# Mutating a minibinder against a phage Gene 61 protein

The target is Gene 61 protein from a Mycobacterium phage.

Target sequence: MRRVLITGSRVWKDRTTVWDALADELHRSPYGLVVVHGGARGADDIADRWAWGMRQEGFNVTPELHRADWEWHGKKAGVLRNIEMVRAGADVCLAFPLGRSVGTRHCMREAQKAGIPVINFGDKP

Starting binder, the first parent: MTPEEQARLSPEDLERYLILRDIYRKRVRLAAHIGRYPPEEAEGIRRDYEQARREYVAFLEAH

Here is the predicted structure of the unmutated complex.
């Protein structure tokens, strides 16, 4: 199973860019695809809905959700969730930052430190 | 298949591999956008994708 880590802006709206990126990974995944994401709005939500829609149509695609625990961890929840996702492992990170996108860029840096290739489909730093 | 694996294929098997890979890639592109199609077209897209995937995987497992 190929594992794809999604990170991106909570205001990302361009579904086609996310879908095209996921299509390329589906091509590389004849034995199945896991879509790893943090459950946020924007890019995460687009990827999650895509994964569930594909799964409902009978494709071997599985969403894997890692929610931040804002109630328990407060301000640190997003950072801890990003670290958790990277530690769970991924074959590639697909990133969709807009503007500063501090949380997205943090996830990108964590993926890079872990040796996970990062493909940036959004704004450059 | 890696370039090393491809290099071990006979010319006939290499041609077969490239054809299967190309068909599978094209079917994946359509399938990834399946929600854009009406149900009757979506059914054909899913069927064609699964056929291409099975043939591609069968080739990979045989070689």
């Amino acid at each position: 199973m190929r594992r794809v880590l999604i990170t991106g802006s909570r205001v990302w709206k361009d579904r086609t860019t996310v879908w095209d990126a996921l299509a390329d990974e589906l091509h590389r995944s004849p034995y199945g695809l896991v879509v790893v994401h943090g459950g946020a709005r924007g890019a995460d939500d687009i990827a999650d809905r895509w994964a569930w829609g594909m799964r409902q149509e009978g494709f071997n695609v599985t969403p894997e959700l890692h929610r931040a625990d804002w109630e328990w961890h407060g301000k640190k929840a997003g950072v801890l969730r990003n670290i958790e996702m990277v530690r769970a492992g991924a074959d590639v990170c697909l990133a969709f930052p807009l503007g500063r996108s501090v949380g997205t860029r943090h996830c990108m840096r964590e993926a890079q430190k872990a040796g996970i290739p990062v493909i940036n489909f959004g704004d450059k730093p | 298949m890696t370039p090393e694996e491809q290099a071990r294929l006979s010319p006939e098997d290499l041609e077969r591999y490239l054809i299967l890979r190309d068909i599978y890639r094209k079917r994946v592109r359509l399938a990834a956008h399946i929600g854009r199609y009406p149900p009757e077209e979506a059914e054909g897209i899913r069927r064609d994708y699964e056929q291409a995937r099975r043939e591609y995987v069968a080739f990979l497992e045989a070689h």

All structures and binding effects here are model predictions, and experiments might show something different.

## R8K and V57A

Binder Val57 rests against target Tyr31, while binder Arg8 makes no lasting contact. With R8K and V57A, how would the binder fare against its parent?

Prediction: Likely on par, so the parent stays. The candidate cannot be placed reliably on the target, leaving the result unexplained.

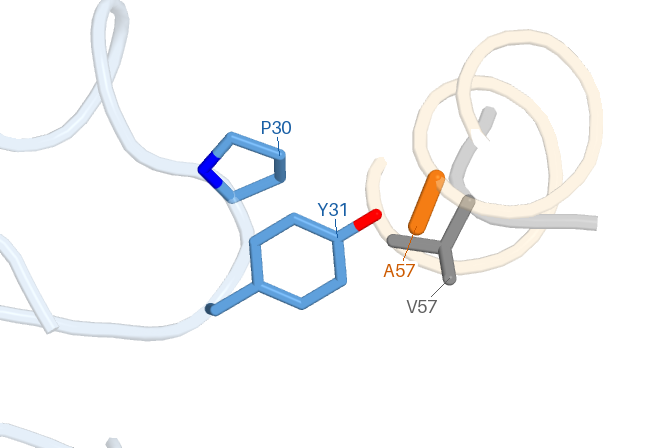
V57A near target Pro30 and Tyr31, with the old side chain gray, the new one orange and target residues blue. Dashes in these pictures mark polar contacts in a single prediction; the description keeps to bonds found in a majority of the models.

## H33Y and Y49F

Binder His33 touches target Trp19 and hydrogen-bonds to target Asp20; binder Tyr49 meets target Phe59. Do H33Y and Y49F improve affinity?

Prediction: Yes, better affinity is expected, and this becomes the parent. Both new residues keep the same partners. A larger ring at 33 may cover the tryptophan better, or a less polar one at 49 may suit the phenylalanine.

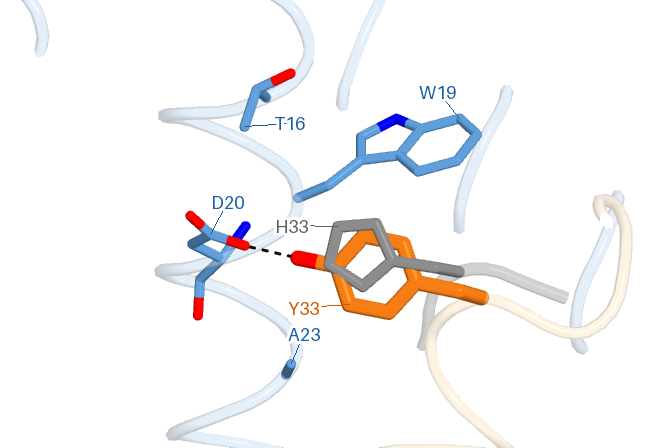
H33Y beside target Trp19 and Asp20.

## Y33A and E40A

Binder Tyr33 engages target Trp19 and Asp20; binder Glu40 has no steady partner. After Y33A and E40A, is binding more or less avid?

Prediction: Less avid, it seems, and the parent is kept. No reliable pose emerges, but alanine offers neither a ring nor a side-chain hydrogen bond, making Y33A the likelier cause.

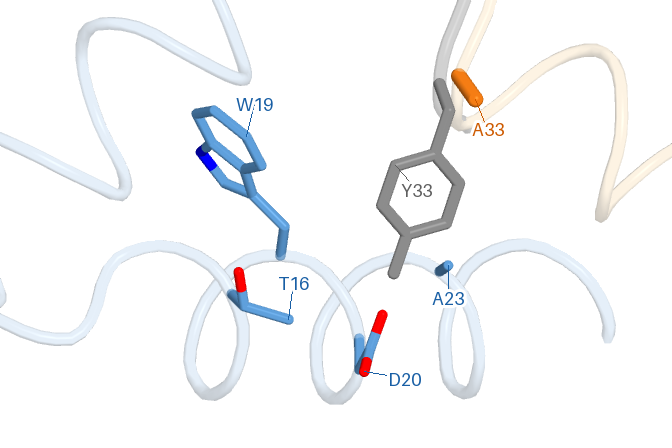
Y33A beside target Trp19 and Asp20.

## Y24F and E61D

Binder Tyr24 lies against target His27 and Pro30 and hydrogen-bonds to the target's Leu26 backbone. Binder Glu61 grazes target Tyr31. Are Y24F and E61D deleterious?

Prediction: No, they are computed to be highly advantageous, and both carry forward. Binder Phe24 keeps the packing without the hydrogen bond. Target Tyr31 gains a hydrogen bond from binder Asp61 and contact with binder Leu60. The shorter acid may fit better, and losing the hydroxyl may spare the cost of stripping water from it.

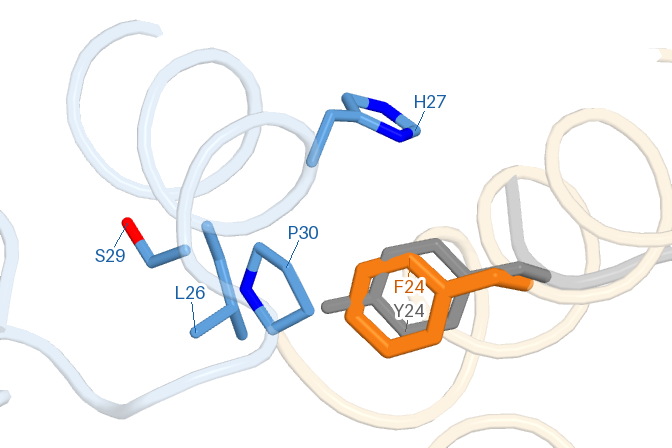
Y24F among target Leu26, His27 and Pro30.

## V28A and A42K

Binder Val28 touches target Leu26 and His27; binder Ala42 has no regular contact. How would a candidate carrying V28A and A42K compare with the parent?

Prediction: Likely better, and it takes over as parent. Binder Ala28 keeps both partners, while binder Lys42 forms a salt bridge with target Glu57, a plausible source of the gain. Binder Arg29 also pairs with target Asp20.

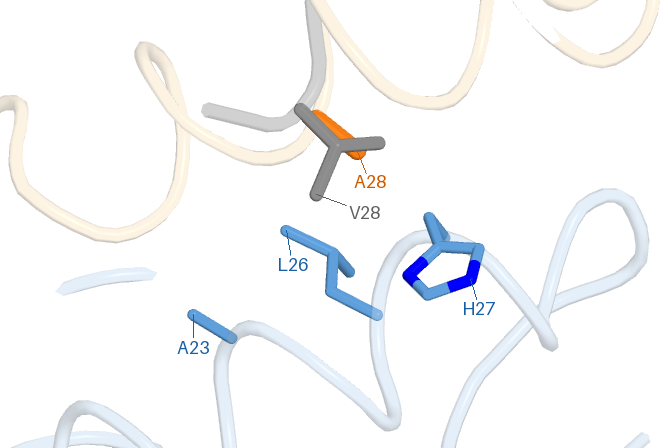
V28A near target Ala23, Leu26 and His27.

## R25T, A31N and A32V

Binder Arg25, Ala31 and Ala32 touch target His27, Phe59 and Ala23, respectively, and the Ala32 backbone hydrogen-bonds to target Trp50. Do R25T, A31N and A32V give better affinity?

Prediction: No, modelled affinity is far poorer, and the parent stands. Without a trustworthy pose, any reason is tentative: valine may crowd a tight spot, or polar asparagine may sit badly against an aromatic ring.

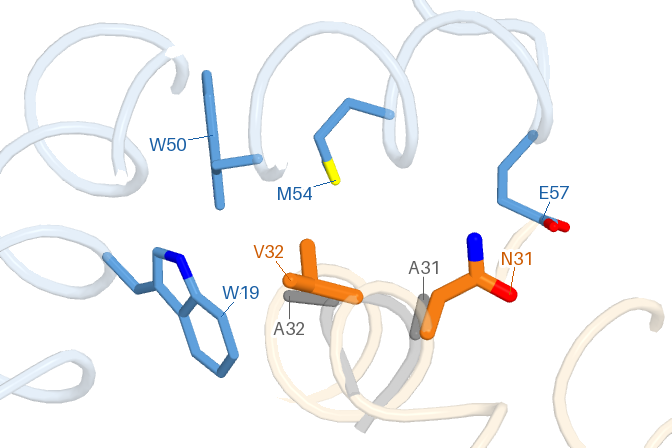
A32V and A31N near target Trp19, Trp50, Met54 and Glu57, with the old binder overlaid on the new pose.

## P3A and A28V

Binder Pro3 has no lasting contact, and binder Ala28 meets target Leu26 and His27. After P3A and A28V, does the binder hold on more or less avidly?

Prediction: Apparently neither, so the parent remains. Valine touches the same pair as alanine. This near-reversal suggests that binder Lys42 supplies the earlier gain.

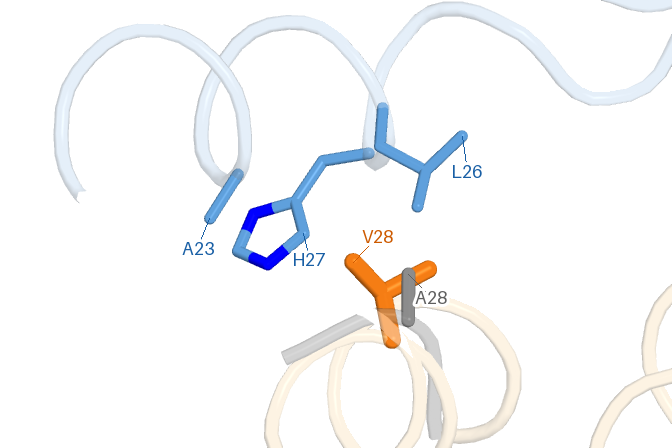
A28V near target Ala23, Leu26 and His27.

## R27P, R36L and R46K

Binder Arg27 lacks a steady partner, and binder Arg36 brushes target Thr16 and Trp19. Binder Arg46 forms a salt bridge with target Glu57 and touches target Phe59. Are R27P, R36L and R46K harmful to binding?

Prediction: No, they are expected to help, and all three are kept. Binder Leu36 settles against target Trp19, while binder Lys46 retains its partners and adds a hydrogen bond to the target's Glu57 backbone. Either could explain the gain. Binder Pro27 makes no steady contact and, since proline usually strains helices, may merely be tolerated.

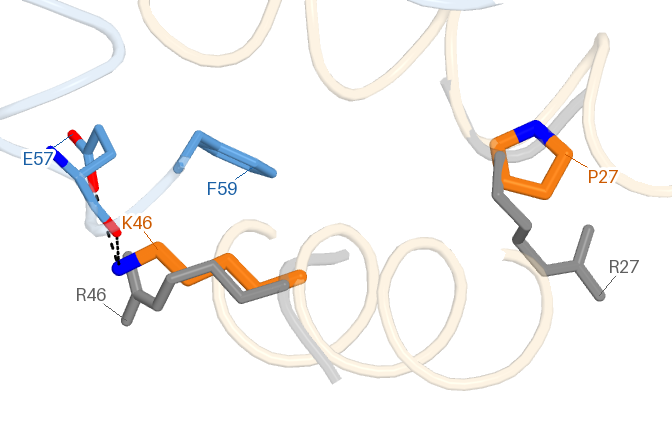
R46K and R27P, with target Glu57 and Phe59.

## F24Y and F49L

Binder Phe24 contacts target His27 and Pro30, while binder Phe49 spans target Leu26 and Phe59. Were the binder to carry F24Y and F49L, how would it fare?

Prediction: Likely far worse, so both are dropped. Binder Tyr24 regains its hydrogen bond to the target's Leu26 backbone, but binder Leu49 reaches only target Phe59, and binder Arg29 shifts from target Asp20 to Asp24. Thinner hydrophobic packing and the returning hydroxyl may both contribute.

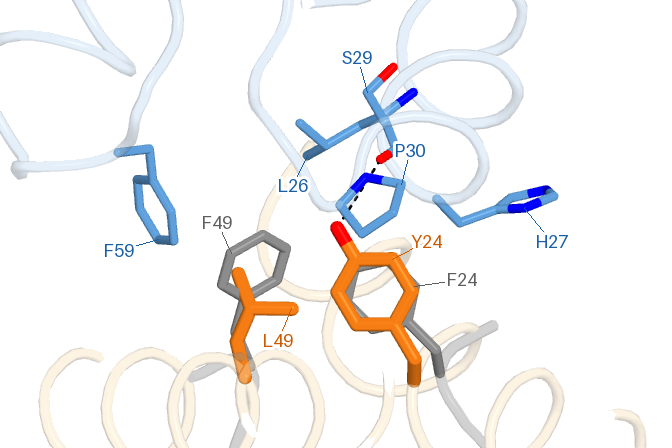
F24Y and F49L among target Leu26, His27, Pro30 and Phe59.

## A28V, P39R and E55R

Binder Ala28 now touches only target His27; binder Pro39 and Glu55 have no regular contacts. Do A28V, P39R and E55R raise affinity?

Prediction: Yes, computed affinity is slightly better, making this the parent. Binder Val28 restores contact with target Leu26, which may explain the small gain, as neither new arginine engages the target steadily.

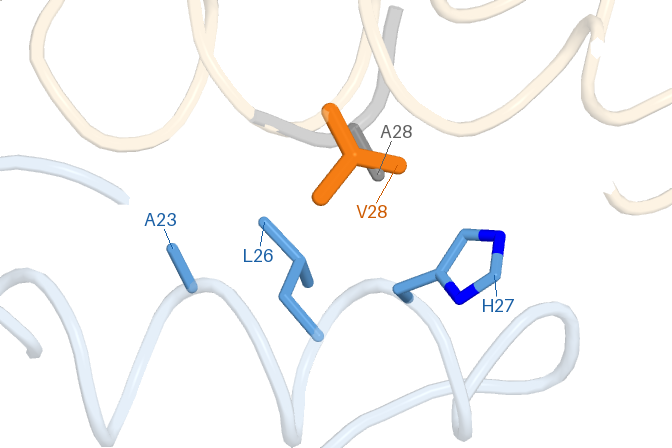
A28V beside target Ala23, Leu26 and His27.

## A31L and D61F

Binder Ala31 sits against target Phe59, and binder Asp61 hydrogen-bonds to target Tyr31. After A31L and D61F, is binding more or less avid?

Prediction: Far less avid, it seems, and the parent stays. Binder Phe61 loses the hydrogen bond. Binder Leu31 additionally reaches target Met54, but binder Ile34, Lys42 and Lys46 lose some contacts with target Phe59 and Glu57, suggesting that the extra bulk displaces its neighbors.

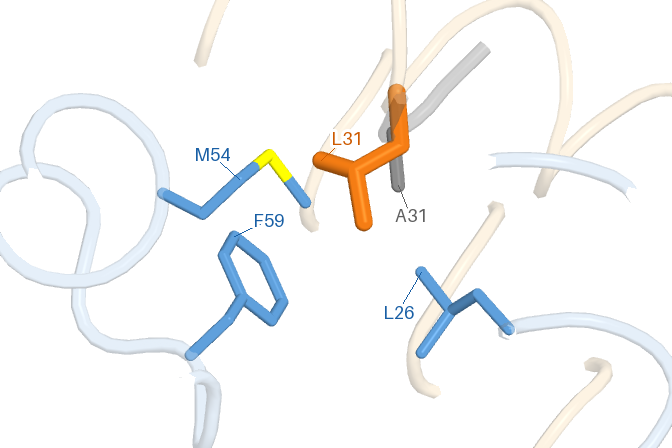
A31L near target Leu26, Met54 and Phe59.

## R29Y and L60M

Binder Arg29 forms a salt bridge with target Asp20, and binder Leu60 leans on target Tyr31. Are R29Y and L60M deleterious?

Prediction: Yes, modelled binding is much weaker, and neither is kept. Binder Tyr29 touches target Ala23 and hydrogen-bonds to target Asp24, while binder Met60 only skims target Pro30 and Tyr31. These contacts probably cannot replace the charge pair and the leucine's packing.

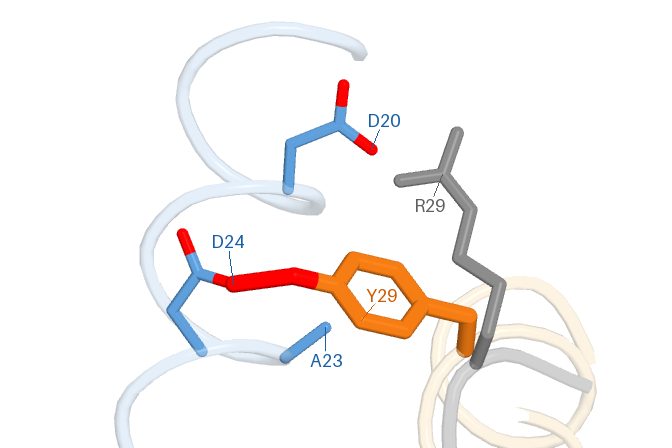
R29Y near target Asp20, Ala23 and Asp24.

## L18R and R39P

Neither Leu18 nor Arg39 of the binder contacts the target steadily. How would a candidate with L18R and R39P fare?

Prediction: Likely on par with the parent, which is retained. Neither replacement finds a partner, and the result suggests that binder Arg39 adds little.

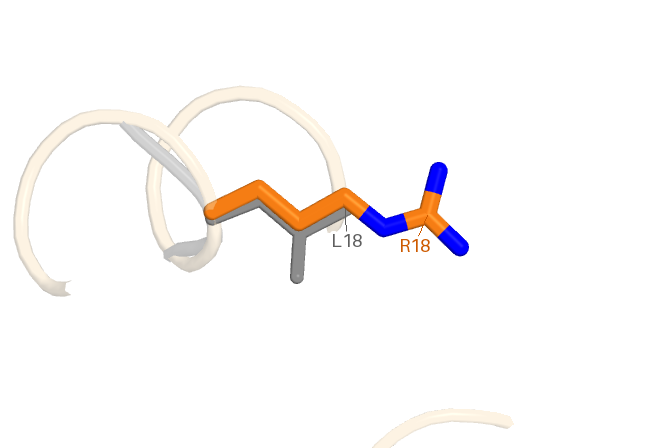
L18R, with no target residue near enough to draw.

## F24Y and K46R

Binder Phe24 touches target His27 and Pro30. Binder Lys46 engages target Phe59 and both the side chain and backbone of target Glu57. Do F24Y and K46R improve affinity?

Prediction: No, poorer affinity is expected, so the parent stays. Binder Tyr24 keeps the packing, but its hydroxyl finds no target partner. Binder Arg46 keeps the salt bridge but loses the backbone hydrogen bond. Either change could be responsible.

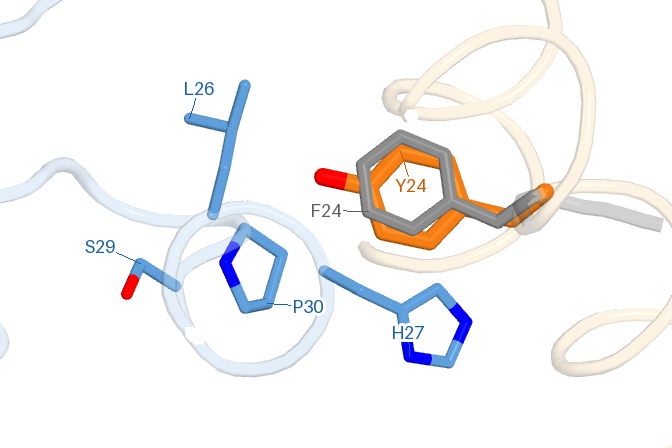
F24Y among target Leu26, His27 and Pro30.

## What this target wants

The best design is the candidate that adds A28V, P39R and E55R. It is predicted to bind far better than the start, with a confidently modelled interface.

Final sequence: MTPEEQARLSPEDLERYLILRDIFRKPVRLAAYIGLYPREEKEGIKRDFEQARRRYVAFLDAH

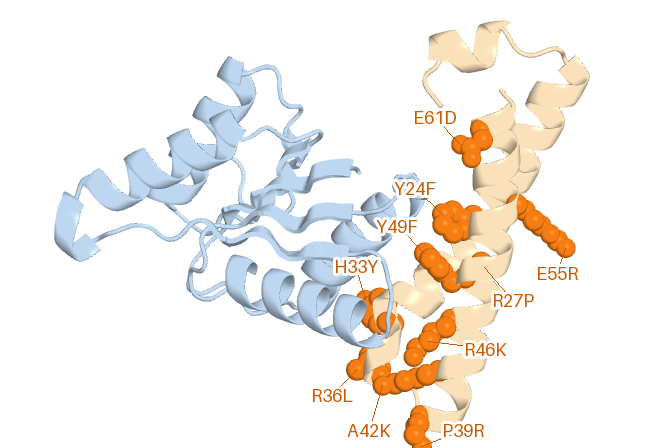
The final complex, with the target pale blue, the binder pale orange and side chains that differ from the start as orange spheres.

The predictions favor hydrophobic packing from the binder's second and third helices. On the second, Phe24 covers target His27 and Pro30, while binder Tyr33 and Leu36 meet target Trp19. On the third, Phe49 spans target Leu26 and Phe59, and binder Leu60 meets target Tyr31. Small alanines are favored at binder positions 31 and 32, whereas 28 accepts alanine or valine.

Around this packing, the favored polar pairs are binder Arg29 and Tyr33 with target Asp20, binder Lys42 and Lys46 with target Glu57, and binder Asp61 with target Tyr31.

The predictions discourage tyrosine at binder position 24, added bulk at 31 or 32, removing the rings at 33 or 49, and giving up those polar pairs. Because every candidate combines mutations, each single-position preference remains an inference.